# Reading an antibody interface on a HicA toxin

An arginine stands out on the target, a type II toxin-antitoxin system HicA family toxin from Nostocales. It ends a loop that also carries a tyrosine and a pair of glutamates, and both chains of the binder, an antibody Fv, reach toward it.

Target sequence: MGKLRVLSAREVCRILEENGFVQVRQRGSHIMMQMQTEDSTITVPIPNYEELRIGTLRSIIRQSGLPRVLFEVT

Starting design: VH: EVQLVQSGAEVKKPGSSVKVSCKASGYTLSDKILSWVRQAPGQGLEWMGEIDPINGLIYYAQKFQGRVTITADESTSTAYMELSSLRSEDTAVYYCARFVTLTEGRDYWGQGTLVTVSS VL: NFMLTQPHSVSESPGKTVTISCTRSSGGSISKSIQWYQQRPGSAPTTVIYRGSDRASGVPDRFSGSIDSSSNSASLTISGLKTEDEADYYCQSVDAINDPHVFGGGTKLTVL

Predicted structure:
């Protein structure tokens, strides 16, 4: 299991966009990223900061359903 | 027109607890991350923790883990920081603050709450 | 954890330029996630620089920030010093893993 990167909101949003998410709105301090699936809609709130906390990044990964490796140090 | 208004100064005995309030106006409290910072007399700034109400996440600085509790009540637009097991070293001005974001280049700070822990 | 080291005080005359340093002394490389706060006596701090070099809203152009990776430091530069610039200045960095908001010890700027 690789080490998670230190990522900004902008970098996380870029990874999500490359993997099927789009920005649909901003709610206060968070960017709302959304992906349509066969059965439903996944919405992931991203705090709009230069560096995200590791616990927040873990929550984003879990909510997104994306592979952890996309957010790891290469 | 965003304002953060804090509760008044308090004098506390060692071993007791203090709960500082921070009333937000001009925005929806549950839409923004809110942080708590303290400053002992003649000393620098020290981050205590923050609440992210959208993700439901609360972070505490390691130094305060186990003694600090941060909460928010959207119905009264008021956030709270409670510090327990007070010591004389906890004498400080306590601030709530809304830091700058990548798209909003202005922060907002409460006026500060002096907490004095009598020896 | 890491520390941000600032000079305890600096002084300079009105109209001149001052630079306040902020050095990360251990535990990794300085990043552009550096903020600078100004605090006047009896007041709450306010942000003057964020993201290393971006001015906060309403901050005059004479305030600037920079990052120097080779010395592992950030700098706040104030040109055309005015007496109202007399304040304490704090740098702050985010440690996403351990201590998410680390402040420097502060620098007292005196304008003589």
């Amino acid at each position: 299991m690789g080490k998670l990167r230190v990522l900004s909101a902008r970098e996380v949003c870029r990874i999500l966009e490359e993997n099927g998410f789009v920005q649909v709105r901003q709610r206060g301090s968070h960017i709302m990223m959304q992906m349509q699936t066969e059965d439903s809609t996944i919405t992931v709130p991203i705090p709009n900061y230069e560096e995200l906390r590791i616990g927040t990044l873990r929550s984003i990964i879990r909510q997104s359903g994306l592979p952890r490796v996309l957010f790891e140090v290469t | 027109e965003v304002q953060l208004v804090q509760s008044g100064a308090e004098v506390k005995k060692p071993g007791s607890s203090v709960k500082v309030s921070c009333k937000a106006s001009g925005y929806t409290l549950s839409d923004k991350i809110l942080s708590w910072v303290r400053q002992a007399p003649g000393q620098g700034l020290e981050w205590m923790g923050e609440i992210d109400p959208i993700n439901g996440l609360i972070y505490y600085a390691q130094k305060f883990q186990g003694r600090v509790t941060i909460t928010a009540d959207e119905s009264t637009s008021t956030a709270y920081m409670e510090l327990s097991s007070l010591r004389s070293e906890d004498t400080a001005v306590y601030y709530c603050a809304r830091f700058v974001t990548l798209t909003e280049g202005r922060d907002y700070w409460g006026q500060g709450t002096l907490v004095t822990v009598s020896s | 954890n890491f520390m941000l080291t600032q000079p305890h005080s600096v002084s300079e005359s009105p109209g001149k330029t001052v630079t306040i340093s902020c050095t990360r002394s251990s535990g990794g490389s300085i990043s552009k996630s550096i903020q600078w706060y100004q605090q006047r006596p009896g007041s709450a701090p306010t942000t003057v620089i964020y993201r290393g070099s971006d001015r906060a809203s309403g901050v005059p152009d004479r305030f600037s920030g920079s990052i120097d990776s080779s010395s592992n430091s950030a700098s706040l530069t104030i040109s055309g010093l005015k007496t109202e610039d007399e304040a304490d200045y704090y740098c702050q960095s985010v440690d996403a893993i351990n201590d998410p908001h680390v402040f420097g010890g502060g620098t007292k700027l005196t304008v003589l």

The structures and binding effects described here are computed rather than measured, and they may be mistaken. Binder residues are labelled heavy or light and numbered sequentially along each chain. Each variant is made from, and compared with, the best design so far.

## The light chain's third loop

With leucine in place of light His101, in which direction, if any, does binding change? Upward: predicted binding improves. The histidine, in CDR-L3, hydrogen-bonds to target Arg53, whereas leucine rests against that arginine. Light Asp99 also gains a hydrogen bond to the backbone of target Ile54, and heavy Thr101 meets target Asn48, so the benefit may come from how the surrounding loops settle. The mutation is carried forward.

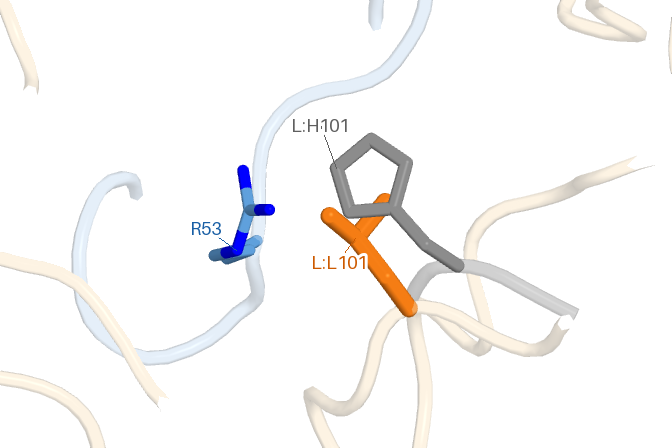
Leucine in place of light His101 beside target Arg53, with the old side chain gray, the new one orange and the target blue. The close-ups each come from a single predicted structure, whose polar contacts are dashed; the text goes by what most predictions agree on, which may be fewer bonds.

Does the variant with glutamine in place of light Pro100 retain less affinity than the best design so far? No, it is predicted to hold far more. Proline has no steady contact with the target, and glutamine only grazes target Arg53, too little to explain the gain. Removing proline's backbone constraint may let the loop sit better: light Ile97 now reaches target Val6, while some heavy-chain contacts shift or disappear. Glutamine is kept.

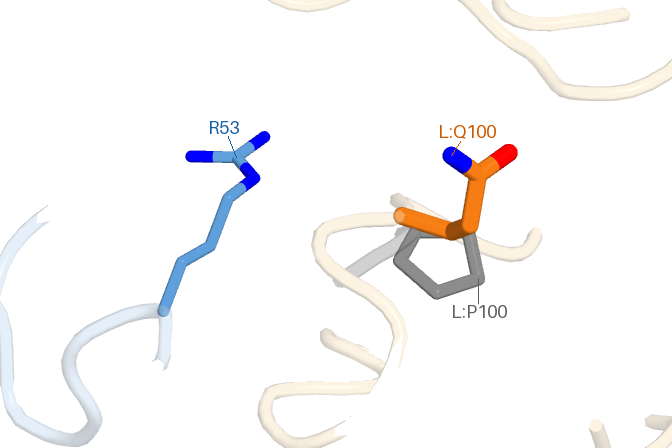
Glutamine in place of light Pro100, with target Arg53.

## The heavy chain's second loop

Does methionine in place of heavy Ile54 disrupt association with the target? No, modelled association is essentially unaffected. Both side chains lie against target Arg27, His30 and Pro45, and the longer methionine also reaches target Met32. This patch seems content with either hydrophobic residue, and isoleucine stays.

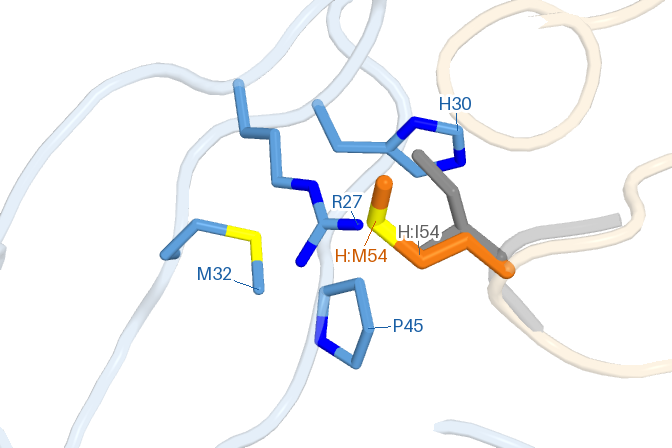
Methionine in place of heavy Ile54, with target Arg27, His30, Met32 and Pro45.

Is leucine in place of heavy Asn55 an upgrade? No, the prediction is more of a sidegrade. Asparagine touches target Pro45 and hydrogen-bonds to its backbone and to target Gln63. Leucine gives up those bonds and sits against target Pro45 and Pro47. Nonpolar contact with the proline rings plausibly offsets the loss, and the mutation is set aside.

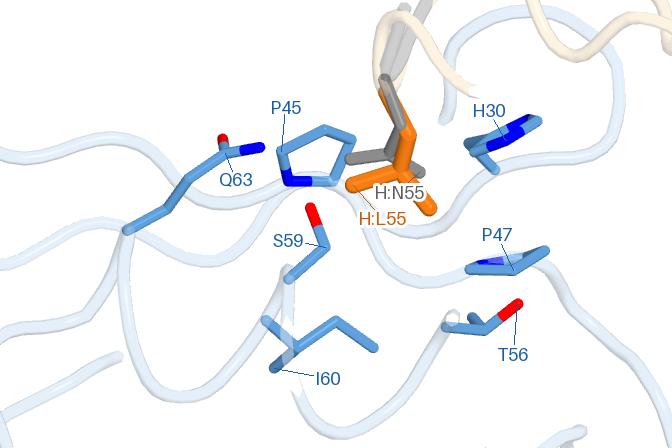
Leucine in place of heavy Asn55, near target Pro45, Pro47 and Gln63.

True or false: tyrosine in place of heavy Asn55 changes binding very little? False; predicted binding deteriorates sharply. Tyrosine keeps the hydrogen bond to target Pro45, loses the one to target Gln63, and meets target Ser59, which heavy Leu57 no longer touches. Since leucine sheds the same Gln63 bond harmlessly, the ring's bulk is the likelier problem.

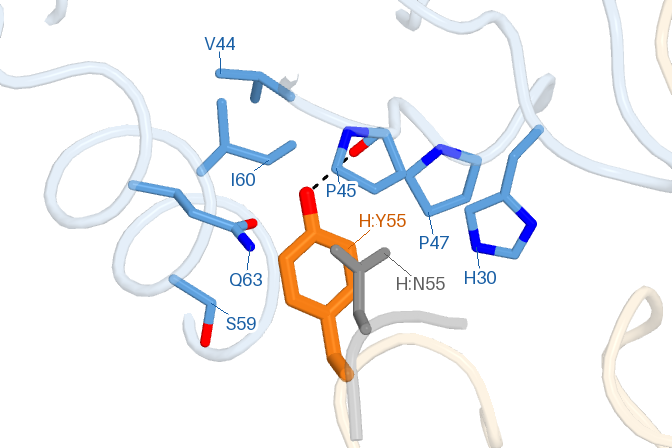
Tyrosine in place of heavy Asn55, near target Pro45, Ser59 and Gln63.

## The third loops of both chains

If the binder carried serine in place of light Ile97, would its binding get stronger? No, it is expected to weaken instead. Isoleucine makes hydrophobic contact with target Val6, while the small, polar serine merely brushes target Val6 and Ile54. The valine appears to prefer a nonpolar partner.

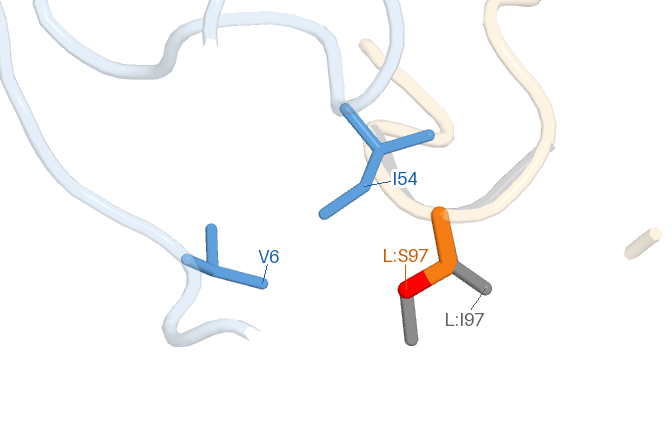
Serine in place of light Ile97, with target Val6 and Ile54.

Which way, if at all, does binding move with tyrosine in place of heavy Thr103 and phenylalanine in place of light Ile97? Downward: computed binding deteriorates greatly. In CDR-H3, threonine's hydrogen bond to target Asn48 gives way to tyrosine lying against target Gln26, Ile31 and Asn48. Phenylalanine keeps isoleucine's contact with target Val6 and adds target Lys3 and Ile54. The rings touch more of the target yet apparently fit less well, and neither can be blamed alone.

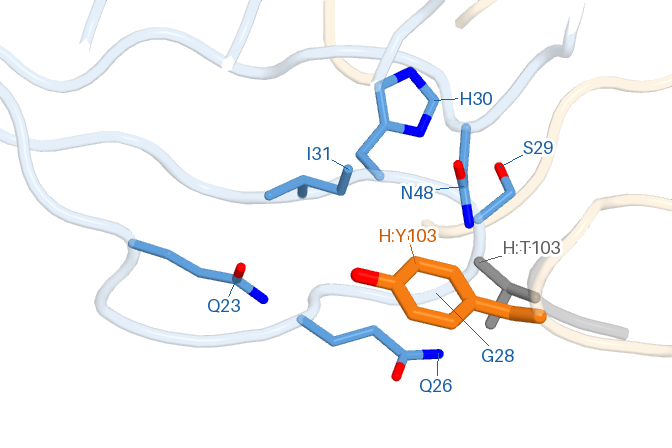
Tyrosine in place of heavy Thr103, near target Gln26, Ile31 and Asn48.

Does the variant with serine in place of heavy Leu102 and alanine in place of light Asp99 retain less affinity? Yes, it is predicted to retain far less. Serine preserves the backbone pairing with target Asn48 and adds a hydrogen bond there, but loses leucine's contact with target Tyr49 and Glu50. Alanine still touches target Arg53 but cannot make aspartate's hydrogen bonds to the backbone of target Ile54 and Gly55, at the start of a helix, where a negative charge is generally welcome. Light Lys32 also loses its salt bridge to target Glu50. Either mutation, or both, could be responsible.

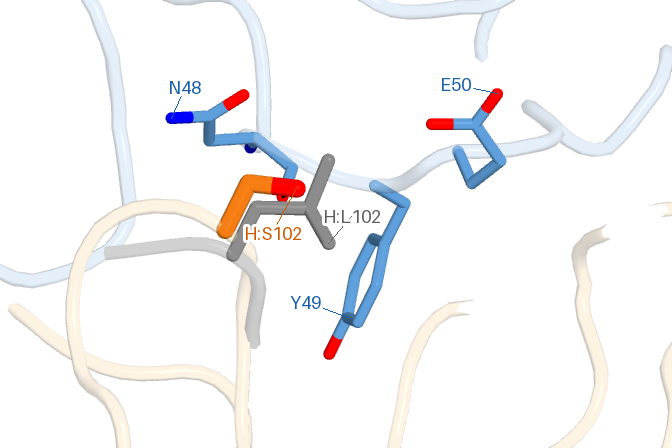
Serine in place of heavy Leu102, with target Asn48, Tyr49 and Glu50.

## Across the heavy chain's binding face

Does tryptophan in place of heavy Glu50 disrupt association with the target? Yes, modelled association is severely disrupted. This CDR-H2 glutamate forms a salt bridge with target Arg53, which a bulky, neutral ring cannot reproduce. The variant cannot be placed reliably on the target, so its new contacts are unknown.

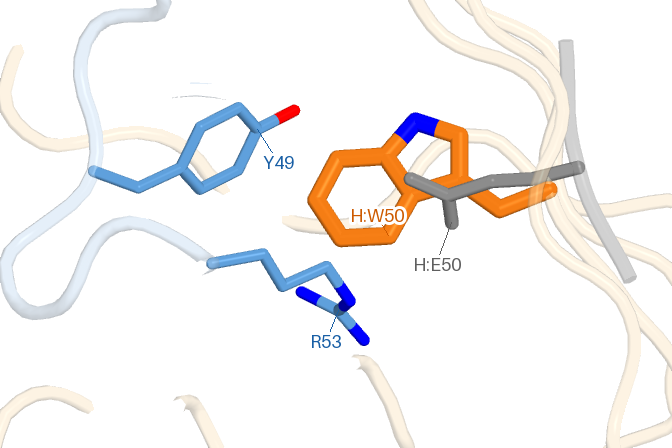
Tryptophan in place of heavy Glu50, with target Tyr49 and Arg53.

Is phenylalanine in place of heavy Tyr59 an upgrade? No, it is predicted to be a sideways step. Tyrosine lies against target Arg53 and Gly55 and hydrogen-bonds to target Thr56. Phenylalanine touches the same residues without those bonds, suggesting that the hydroxyl adds little. Tyrosine stays.

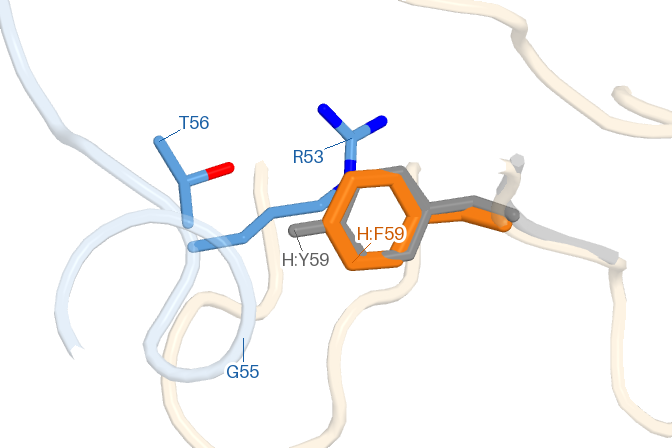
Phenylalanine in place of heavy Tyr59, with target Arg53, Gly55 and Thr56.

True or false: leucine in place of heavy Thr103 makes little difference to binding? False; computed binding deteriorates. Leucine contacts target Gln26, Ser29 and Asn48 but cannot supply threonine's hydrogen bond to that asparagine. The earlier tyrosine also loses this bond, so a small hydroxyl-bearing side chain seems better suited to this polar patch.

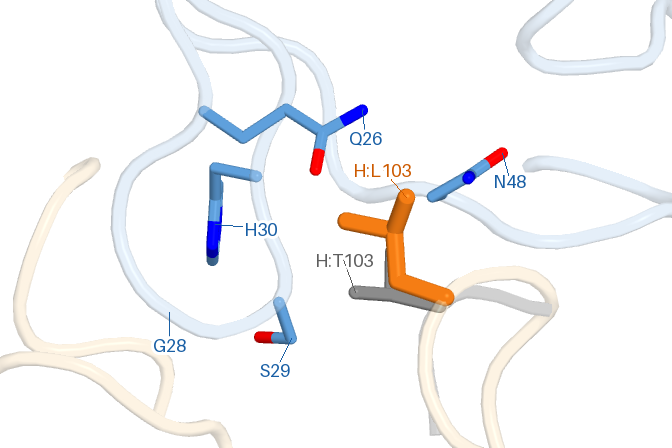
Leucine in place of heavy Thr103, near target Gln26, Ser29 and Asn48.

If the binder carried arginine in place of heavy Thr101, would it bind more strongly? No, the prediction is weaker binding. Threonine touches target Ser29 and Tyr49, and arginine keeps only the latter. Heavy Leu102 and Thr103 lose their hydrogen bonds to target Asn48, and the leucine leaves target Glu50, suggesting that the long side chain pushes CDR-H3 out of position.

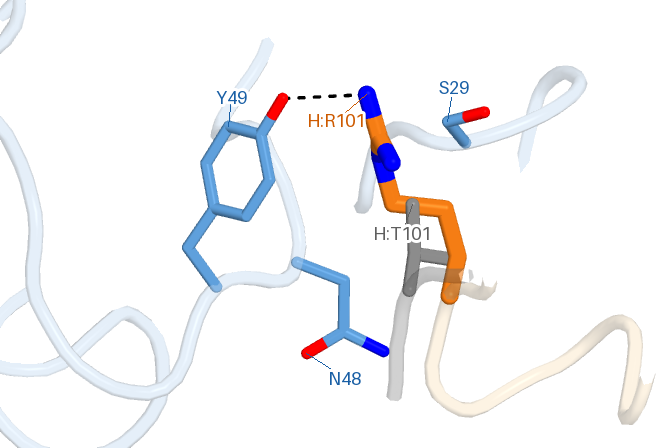
Arginine in place of heavy Thr101, with target Ser29, Asn48 and Tyr49.

With lysine in place of heavy Glu50, what is the direction of any change in binding? Steeply downward, by prediction. A positive charge replaces the salt-bridge partner of target Arg53 and would probably repel it, although no trustworthy bound structure emerges to show this. Together with the tryptophan variant, this points to a need for negative charge here.

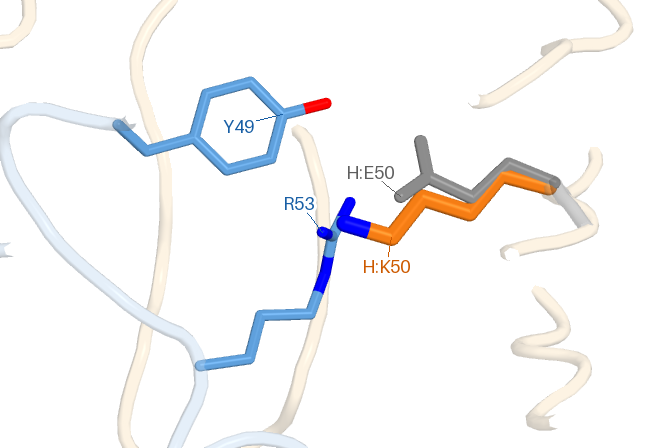
Lysine in place of heavy Glu50, laid onto the earlier design's pose, with target Tyr49 and Arg53.

Does the variant with glycine in place of heavy Ile33 and tryptophan in place of heavy Asp52 retain less affinity? Yes, its computed affinity is much lower. Glycine, in CDR-H1, gives up isoleucine's contact with target His30 and Tyr49. Tryptophan spreads over target Ser29, His30, Pro47 and Tyr49 but lacks aspartate's hydrogen bond to the histidine. Heavy Asn55 also shifts, bonding to target His30 instead of Gln63. The ring apparently fails to make up for what is lost, though the mutations' effects cannot be separated.

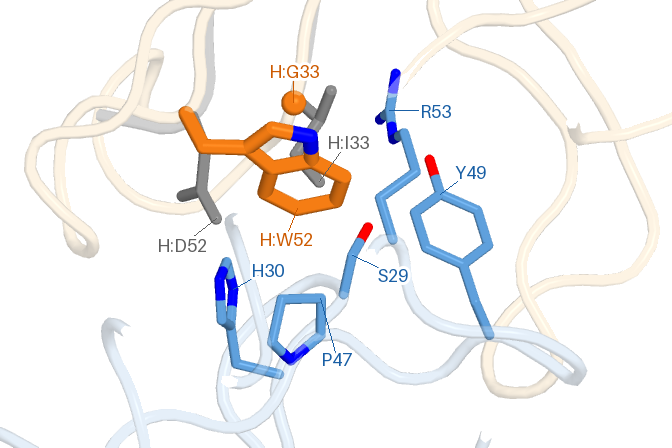
Tryptophan in place of heavy Asp52 and glycine in place of heavy Ile33, near target Ser29, His30, Pro47 and Tyr49.

Do tyrosine in place of heavy Lys32 and leucine in place of heavy Asn55 together disrupt association? No, association is predicted to be promoted. Lysine touches target Gly28, while tyrosine covers target Ser29 as well. Leucine trades asparagine's hydrogen bonds for contact with target His30, Pro45 and Pro47. Hydrogen bonds also form from the backbone of heavy Ile33 to target Ser29 and from heavy Thr103 to target Gln26. Since leucine alone changes little, the gain probably comes from tyrosine or from the pairing. Both mutations are kept.

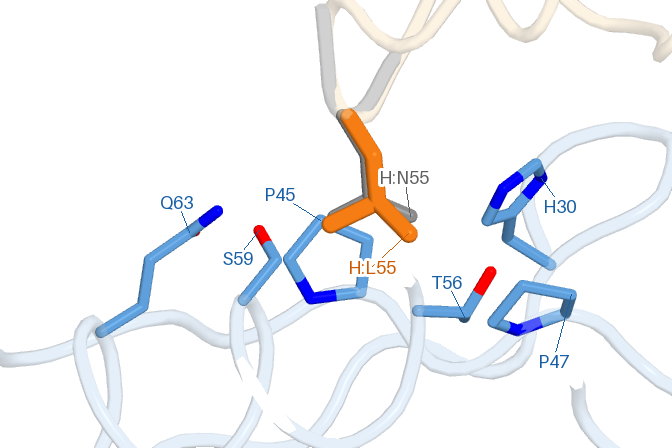
Leucine in place of heavy Asn55, near target His30, Pro45, Pro47 and Gln63.

## The whole interface

The best design overall carries light Gln100 and Leu101 with heavy Tyr32 and Leu55. It is predicted to bind far better than the starting design, and its interface is modelled with confidence.

Final design: VH: EVQLVQSGAEVKKPGSSVKVSCKASGYTLSDYILSWVRQAPGQGLEWMGEIDPILGLIYYAQKFQGRVTITADESTSTAYMELSSLRSEDTAVYYCARFVTLTEGRDYWGQGTLVTVSS VL: NFMLTQPHSVSESPGKTVTISCTRSSGGSISKSIQWYQQRPGSAPTTVIYRGSDRASGVPDRFSGSIDSSSNSASLTISGLKTEDEADYYCQSVDAINDQLVFGGGTKLTVL

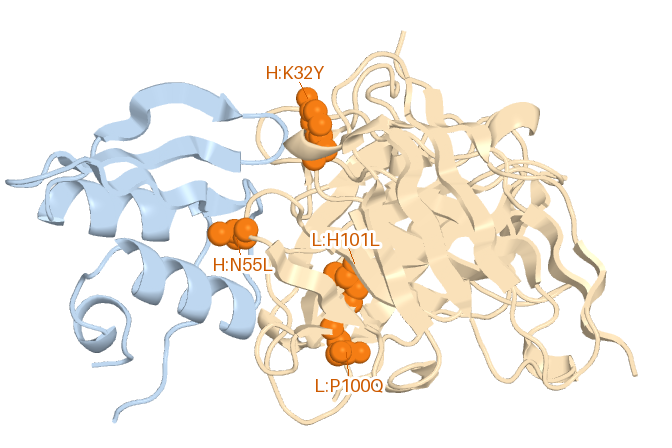
The final complex, with the target pale blue, the binder pale orange and the side chains that differ from the start as orange spheres.

Around target Arg53 and the helix after it, the predictions favor an acidic side chain at heavy position 50 and accept either tyrosine or phenylalanine at heavy 59. In CDR-L3 they favor hydrophobic isoleucine at light 97, facing target Val6, along with glutamine at light 100 and leucine at light 101. The last two may act through loop shape, since neither makes a steady target contact in the final complex.

Along target Asn48 and Tyr49, they favor compact threonines at heavy 101 and 103. Over target Gly28, Ser29 and the nearby prolines, they favor heavy Tyr32 paired with Leu55, with isoleucine or methionine at heavy 54. Hydrophobic heavy Ile33 and Leu102 and hydrogen-bonding heavy Asp52 and light Asp99 also look worth keeping, though that evidence comes from paired mutations.

The predictions argue against losing the negative charge at heavy 50, placing tyrosine at heavy 55, shrinking light 97 to serine, or adding bulk to CDR-H3 at the expense of its hydrogen bonds to target Asn48.